The target is a DUF6968 domain-containing protein from Leptospira, possibly a single domain of it: MKQQYKLGTVIAERELSLKVGRKKQTVLIRIGKPKISNDPKMDWYCPFQISKIGLDTIKAAHGIDSIQALLLAMKMIEAILVHFQKSNPGKLTWLNQEYLGFPLPETLETNLRKERVWRKTFKKKSVSAKRTDKK

The starting binder is a nanobody (VHH) of 118 residues: QVQLQESGGGLVQAGGSLRLSCAASGSISDPFLMGWYRQAPGKEREFVAAIIGNDIIFYADSVKGRFTISRDNAKNTVYLQMNSLKPEDTAVYYCAVWDLFVDDEGYWGQGTQVTVSS

The site centers on a helical stretch of the target, where nonpolar L72, M76, A79, I80 and F84 lie among K75, H83, K86 and S87. The binder's CDR2 loop covers the area around target I80 with I52, I56 and F58, while framework F47 rests against target H83 and K86. F32 in CDR1 meets target M76 and A79, and L100 and F101 in CDR3 reach target L72.

Numbering is sequential along each chain and does not follow an antibody scheme. All structures and binding effects here come from computation, with none measured in an experiment. Each round makes substitutions in the reference, the best binder so far, which is initially the starting nanobody.

## Round 1: G53L

G53L, in CDR2, gives a better predicted binder. Glycine has no side chain and makes no lasting contact, whereas leucine lies against target K59. Lysine is charged only at its tip, so its hydrocarbon stem can be a good partner for a nonpolar group.

The binder also shifts: its K64 gains a hydrogen bond to the backbone of target S87, and its A50 leaves target H83. The benefit may come from the new packing, the repositioning or both. G53L is carried forward.

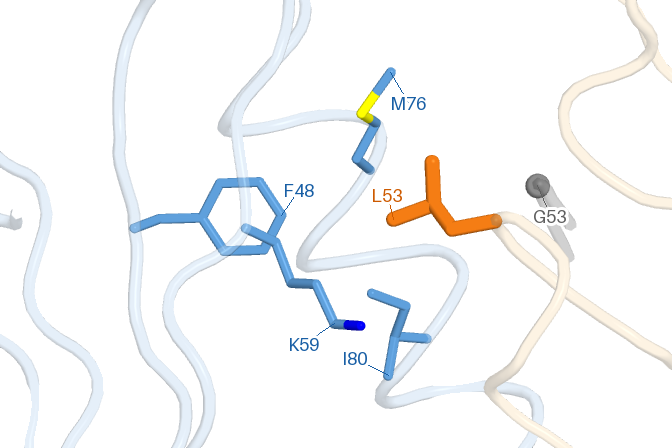
G53L is shown with target F48, K59, M76 and I80, with the old residue in gray, the new one in orange and the target's residues in blue. In every panel, a dashed line is a polar contact in that particular model; a bond that most other predictions lack is treated as absent in the text.

## Round 2: F32H

With F32H in CDR1, predicted affinity is essentially unchanged. Phenylalanine touches target M76 and A79; histidine keeps only M76, and the binder settles in a different position. A smaller, more polar ring seems an adequate stand-in here, perhaps because it still offers methionine a flat face. The reference keeps F32.

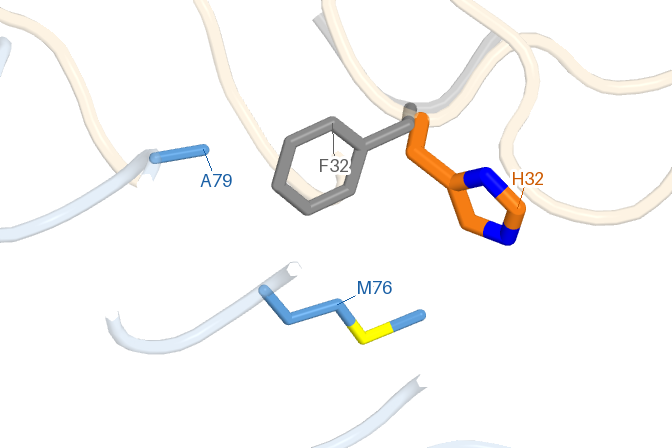
F32H is shown beside target M76 and A79.

## Round 3: F58Y and F101Y

Combining F58Y in CDR2 with F101Y in CDR3 leaves the design level with the reference in silico. Each substitution adds a hydroxyl to an existing ring. Y58 covers target I80, H83, F84 and S87 just as phenylalanine does. Y101 stays on target L72 and also reaches target H62, touching it and hydrogen bonding to its backbone.

An added hydrogen bond need not bring a net gain, since its partners must give up bonds to water. Neither substitution is kept.

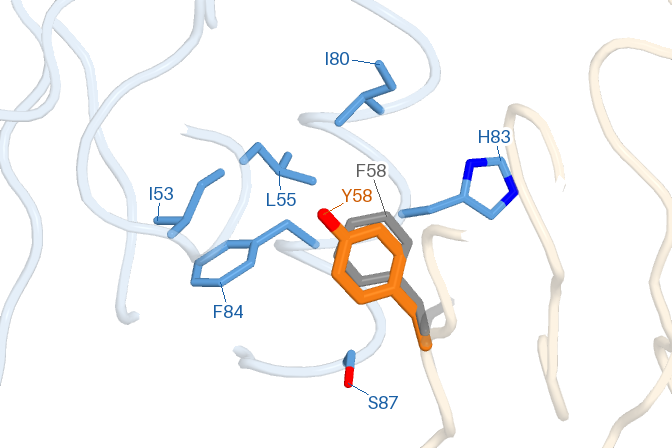
F58Y appears among target L55, I80, H83, F84 and S87.

## Round 4: V102R and D103N

The CDR3 substitutions V102R and D103N together increase predicted affinity. Neither original residue holds a steady contact. R102 now forms a salt bridge with target D43 and lies against D43 and G63, while its backbone hydrogen bonds to that of target H62. N103 only grazes target Q68 and L72.

As the binder moves, its F101 leaves target L72 and its W98 meets target T107. Binder D104 gains a hydrogen bond to the backbone of target E106, although this brings like charges close. Arginine's long reach to an acidic partner is a plausible source of the gain, but this round cannot separate the two substitutions. Both enter the reference.

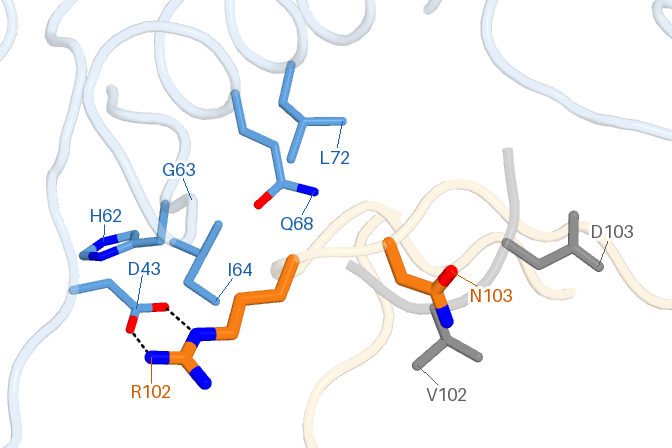
V102R and D103N are shown with target D43, H62, G63, Q68 and L72, with the old binder laid onto the new pose.

## Round 5: F32Y, W98Q and F101L

F32Y in CDR1, with W98Q and F101L in CDR3, makes a far poorer predicted binder. In the current reference F32 reaches target I80 as well as M76 and A79, and tyrosine loses I80. W98 touches and hydrogen bonds to target T107, whereas glutamine bonds to the backbone of target E106. F101 rests on target H62, but leucine finds no steady partner.

Binder R102 also loses its packing on target D43 and its backbone bond to H62, and binder K64 loses its bond to target S87. The ring at 101 may help position its neighbor, though no single substitution can be blamed. All three are discarded.

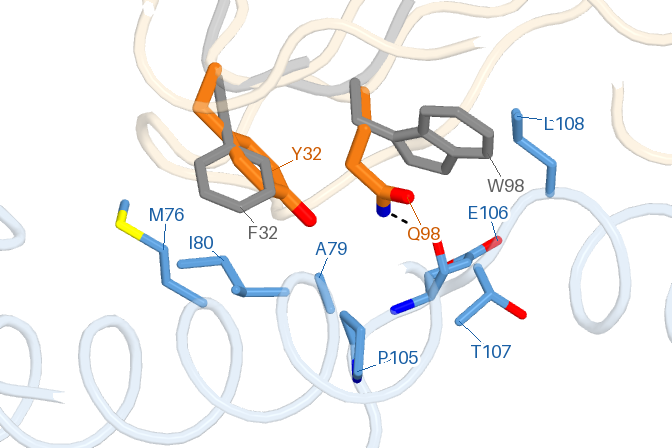
W98Q and F32Y are shown with target M76, A79, I80, E106 and T107.

## Round 6: L100V and R102I

The design carrying L100V and R102I, both in CDR3, underperforms in silico. Valine at 100 keeps leucine's contact with target M76 and adds L72 and K75. Isoleucine at 102, short and uncharged, retains none of arginine's interactions with target D43, H62 and G63.

Nearby, binder F101 comes off target H62 and binder D104 off target P105. The losses around position 102 probably outweigh any benefit of valine's wider contact. The reference stands.

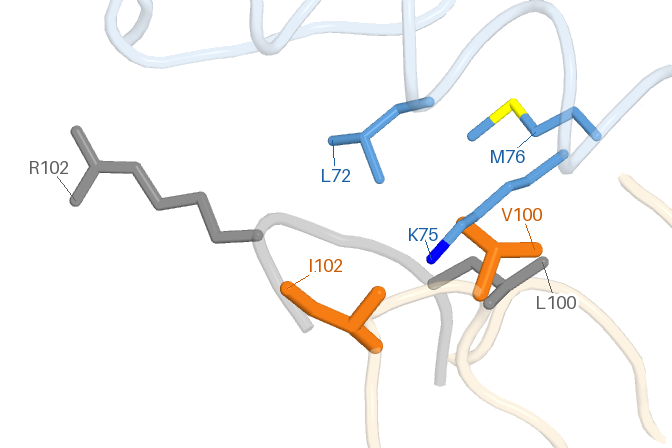
L100V and R102I appear with target L72, K75 and M76, with the old binder superimposed on the new pose.

## Round 7: F58S

F58S in CDR2 is predicted to destabilize the complex severely. The variant cannot be placed reliably on the target, so there are no new contacts to interpret. In the reference, the phenyl ring spans target I80, H83, F84 and S87, on successive turns of the helix. Small, polar serine presumably cannot cover that surface. Because the substitution is made alone, it is good evidence that F58 anchors the modelled interface, and F58 stays.

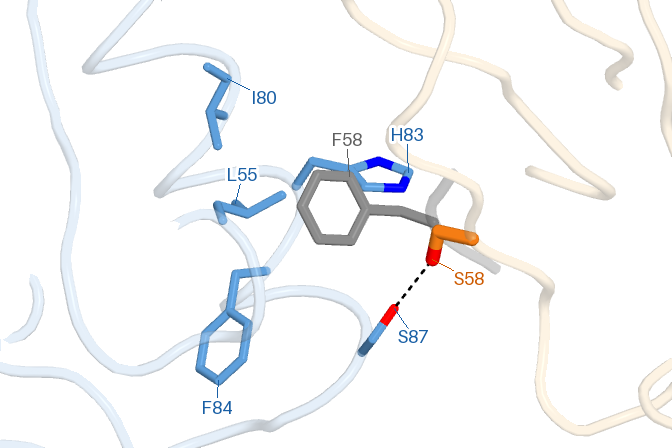
F58S is shown with target L55, I80, H83, F84 and S87.

## Round 8: I57T

I57T, in CDR2, decreases predicted affinity. Neither isoleucine nor threonine makes a lasting contact with the target, so direct contacts do not explain the result.

Other residues do rearrange: binder Y37 switches its hydrogen bond from target H83 to K86, binder K64 loses its bond to target S87, and binder F101 leaves target H62. An indirect effect through loop shape is possible. The reference is unchanged.

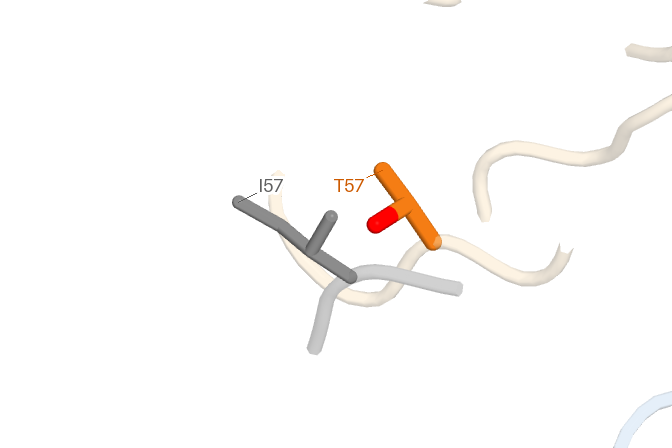
I57T is shown with no target residue close enough to be drawn.

## Round 9: F32Y and L53W

Pairing F32Y in CDR1 with L53W in CDR2 yields a much poorer predicted binder. Tryptophan keeps leucine's contact with target K59 and extends to M76, while tyrosine loses the hold that F32 has on target M76, A79 and I80. The binder shifts, and its W98 moves from target T107 to H83.

The two enlarged side chains may compete for room near target M76, although neither is tested alone. The pair is dropped.

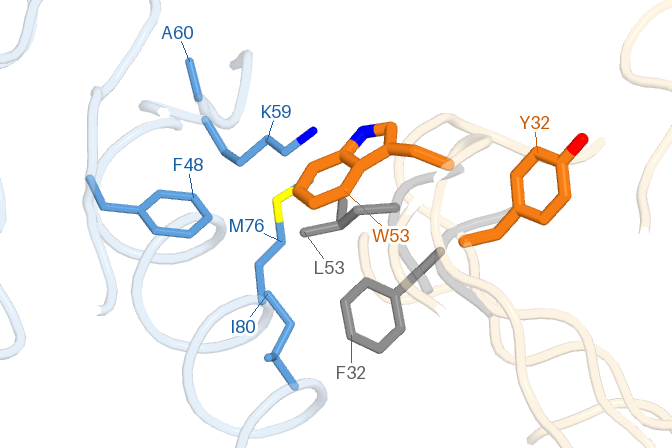
L53W and F32Y are shown with target F48, K59, M76 and I80, with the old binder laid onto the new pose.

## Round 10: F58Y

On its own, F58Y leaves predicted affinity about where it is. Tyrosine in this CDR2 position makes the same contacts as phenylalanine, with target I80, H83, F84 and S87. Read alongside rounds 3 and 7, this suggests that the broad ring is what matters and that a hydroxyl on its edge is tolerated. The reference retains phenylalanine.

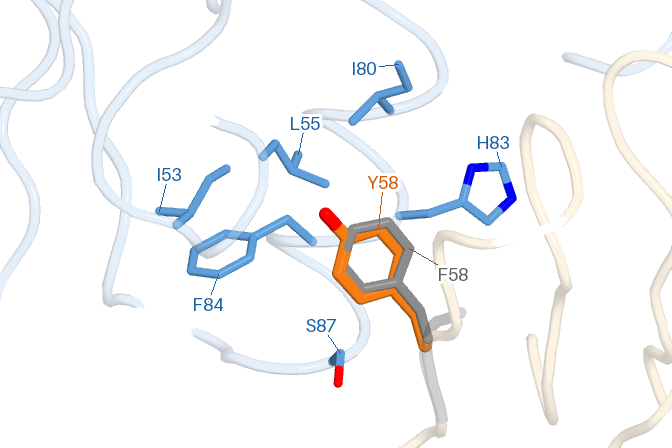
F58Y is shown against target L55, I80, H83, F84 and S87.

## Round 11: L53Y, F58S and R102K

With L53Y and F58S in CDR2 and R102K in CDR3, the design underperforms badly in silico. No dependable bound arrangement emerges, so it is unclear whether tyrosine could keep leucine's contact with target K59, or lysine the salt bridge to target D43.

F58S alone has a similar effect in round 7 and could account for this one. The round therefore says little about its companions, and none of the three is kept.

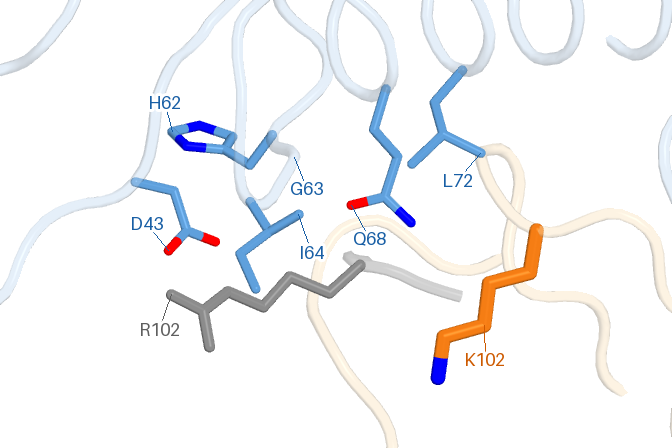
R102K appears with target D43, H62, G63 and Q68, with the variant laid onto the earlier design's pose.

## Round 12: I57T, W98I and D99N

I57T in CDR2, together with W98I and D99N in CDR3, is predicted to stabilize the complex. Isoleucine at 98 gives up tryptophan's hydrogen bond to target T107 but nestles against both T107 and L108, a natural partner for a branched nonpolar side chain. Positions 57 and 99 have no steady target contact before or after.

The backbones of binder R102 and G106 gain hydrogen bonds to target Q68 and T107, respectively. Among the losses are the salt bridge from binder D55 to target K59 and the contact of binder F58 with target S87.

Since I57T alone is unfavorable in round 8, the gain more likely comes from the CDR3 pair, through packing, loop shape or both. All three substitutions enter the reference.

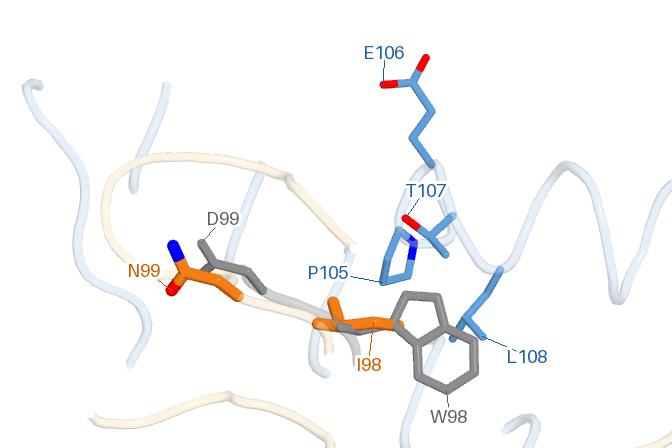
W98I and D99N are shown beside target P105, E106, T107 and L108.

## Round 13: F32L

F32L in CDR1 produces a poorer predicted binder. Leucine keeps the contact with target M76 but misses A79, and binder I56 comes away from target K59.

Histidine also misses A79 in round 2, at no evident cost, so that contact alone is an incomplete explanation. A flat ring may suit this spot better than a branched chain, although the two rounds use different references. F32 is retained.

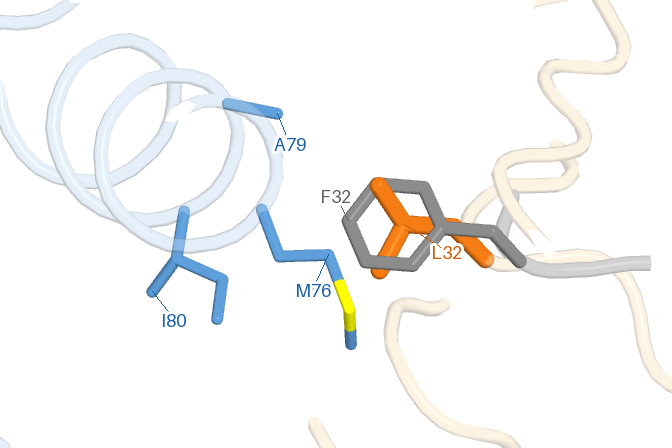
F32L is shown with target M76, A79 and I80.

## Round 14: D104T

After D104T in CDR3, predicted affinity decreases. Aspartate sits among target K75, P105 and E106, with a salt bridge to K75 and a hydrogen bond to the E106 backbone. Threonine touches P105 and hydrogen bonds to K75, but has no charge to pair with it and loses the bond to E106.

Those losses appear to cost more than is saved by removing the repulsion from target E106, even with a new salt bridge between binder E44 and target K114. D104 stays.

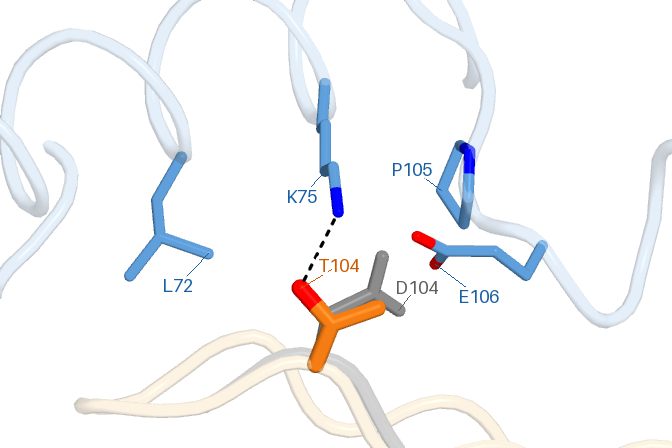
D104T appears among target L72, K75, P105 and E106.

## Round 15: R102Q

R102Q in CDR3 sharply decreases predicted affinity. Glutamine touches only target I64. The salt bridge to target D43 disappears, as do the hydrogen bonds from the binder's backbone to target H62 and Q68.

Glutamine has the same backbone atoms as arginine, so the loss of those bonds suggests that the charged side chain holds the loop where they can form. This single substitution supports the role for R102 suspected in rounds 4 and 6, and arginine remains.

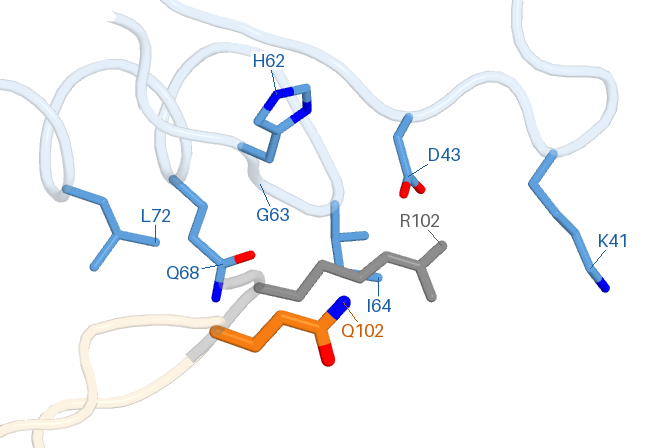
R102Q is shown with target D43, H62, G63, I64 and Q68.

## Round 16: E105N

The CDR3 variant E105N underperforms the reference in silico. Glutamate and asparagine both merely brush target T107, so their own contacts offer no explanation. Nearby, binder L100 leaves target P105 and binder D104 loses its bond to the backbone of target E106, which hints at a change in how the loop sits. The substitution is not adopted.

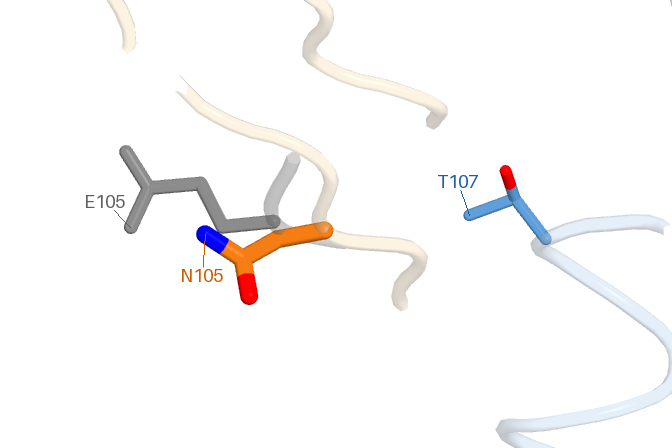
E105N is shown next to target T107.

## Round 17: F32W, R102F and D104R

F32W in CDR1, with R102F and D104R in CDR3, is predicted to destabilize the complex greatly. Tryptophan preserves the contacts with target M76 and A79. Phenylalanine at 102 loses arginine's links to target D43, H62 and Q68, and arginine at 104 only skims target E106, giving up the salt bridge to target K75.

The binder shifts, and its Y37 and G106 lose their hydrogen bonds to target H83 and T107. Breaking the CDR3 charge pairs is the likely cause, in line with rounds 14 and 15, while the effect of F32W remains unresolved. None is kept.

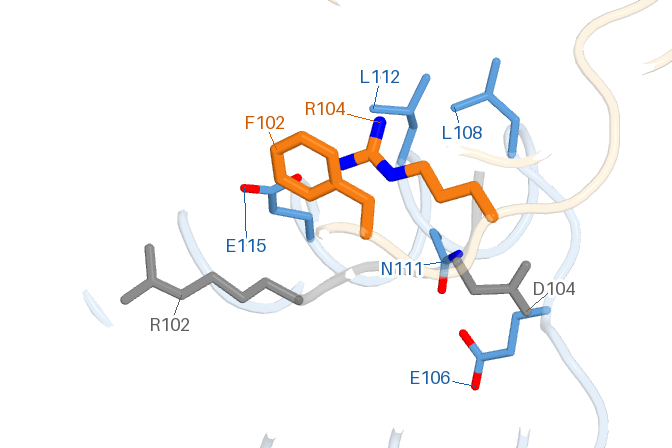
D104R and R102F are shown with target E106, L108, N111, L112 and E115, with the old binder superimposed on the new pose.

## The resulting design

The best design overall is the reference established in round 12: QVQLQESGGGLVQAGGSLRLSCAASGSISDPFLMGWYRQAPGKEREFVAAIILNDITFYADSVKGRFTISRDNAKNTVYLQMNSLKPEDTAVYYCAVINLFRNDEGYWGQGTQVTVSS

It carries G53L, I57T, W98I, D99N, V102R and D103N. It is a far better predicted binder than the starting nanobody, and its interface is modelled with confidence.

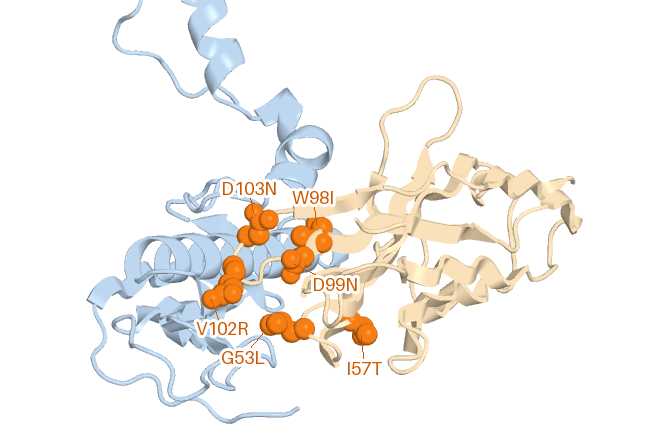
The whole final complex is shown with the target in pale blue, the binder in pale orange and the side chains that differ from the start as orange spheres.

Against this target, the predictions favor nonpolar cover for the helix, combined with well-placed charges in CDR3. Binder position 58 calls for an aromatic ring, phenylalanine or tyrosine, over target I80, H83 and F84. Phenylalanine at 32 suits target M76 and A79, and leucine at 53 suits target K59. Isoleucine at 98 fits against target T107 and L108, though its benefit is seen only in combination. Binder F47, I52 and I56 add packing but are never varied.

For the charges, the predictions favor arginine at 102, paired with target D43, and aspartate at 104, paired with target K75. They argue against neutralizing either, against serine at 58 or leucine at 32, and against enlarging 32 and 53 together. They also favor keeping binder E105, a reminder that a residue with little direct contact can still matter to the modelled complex.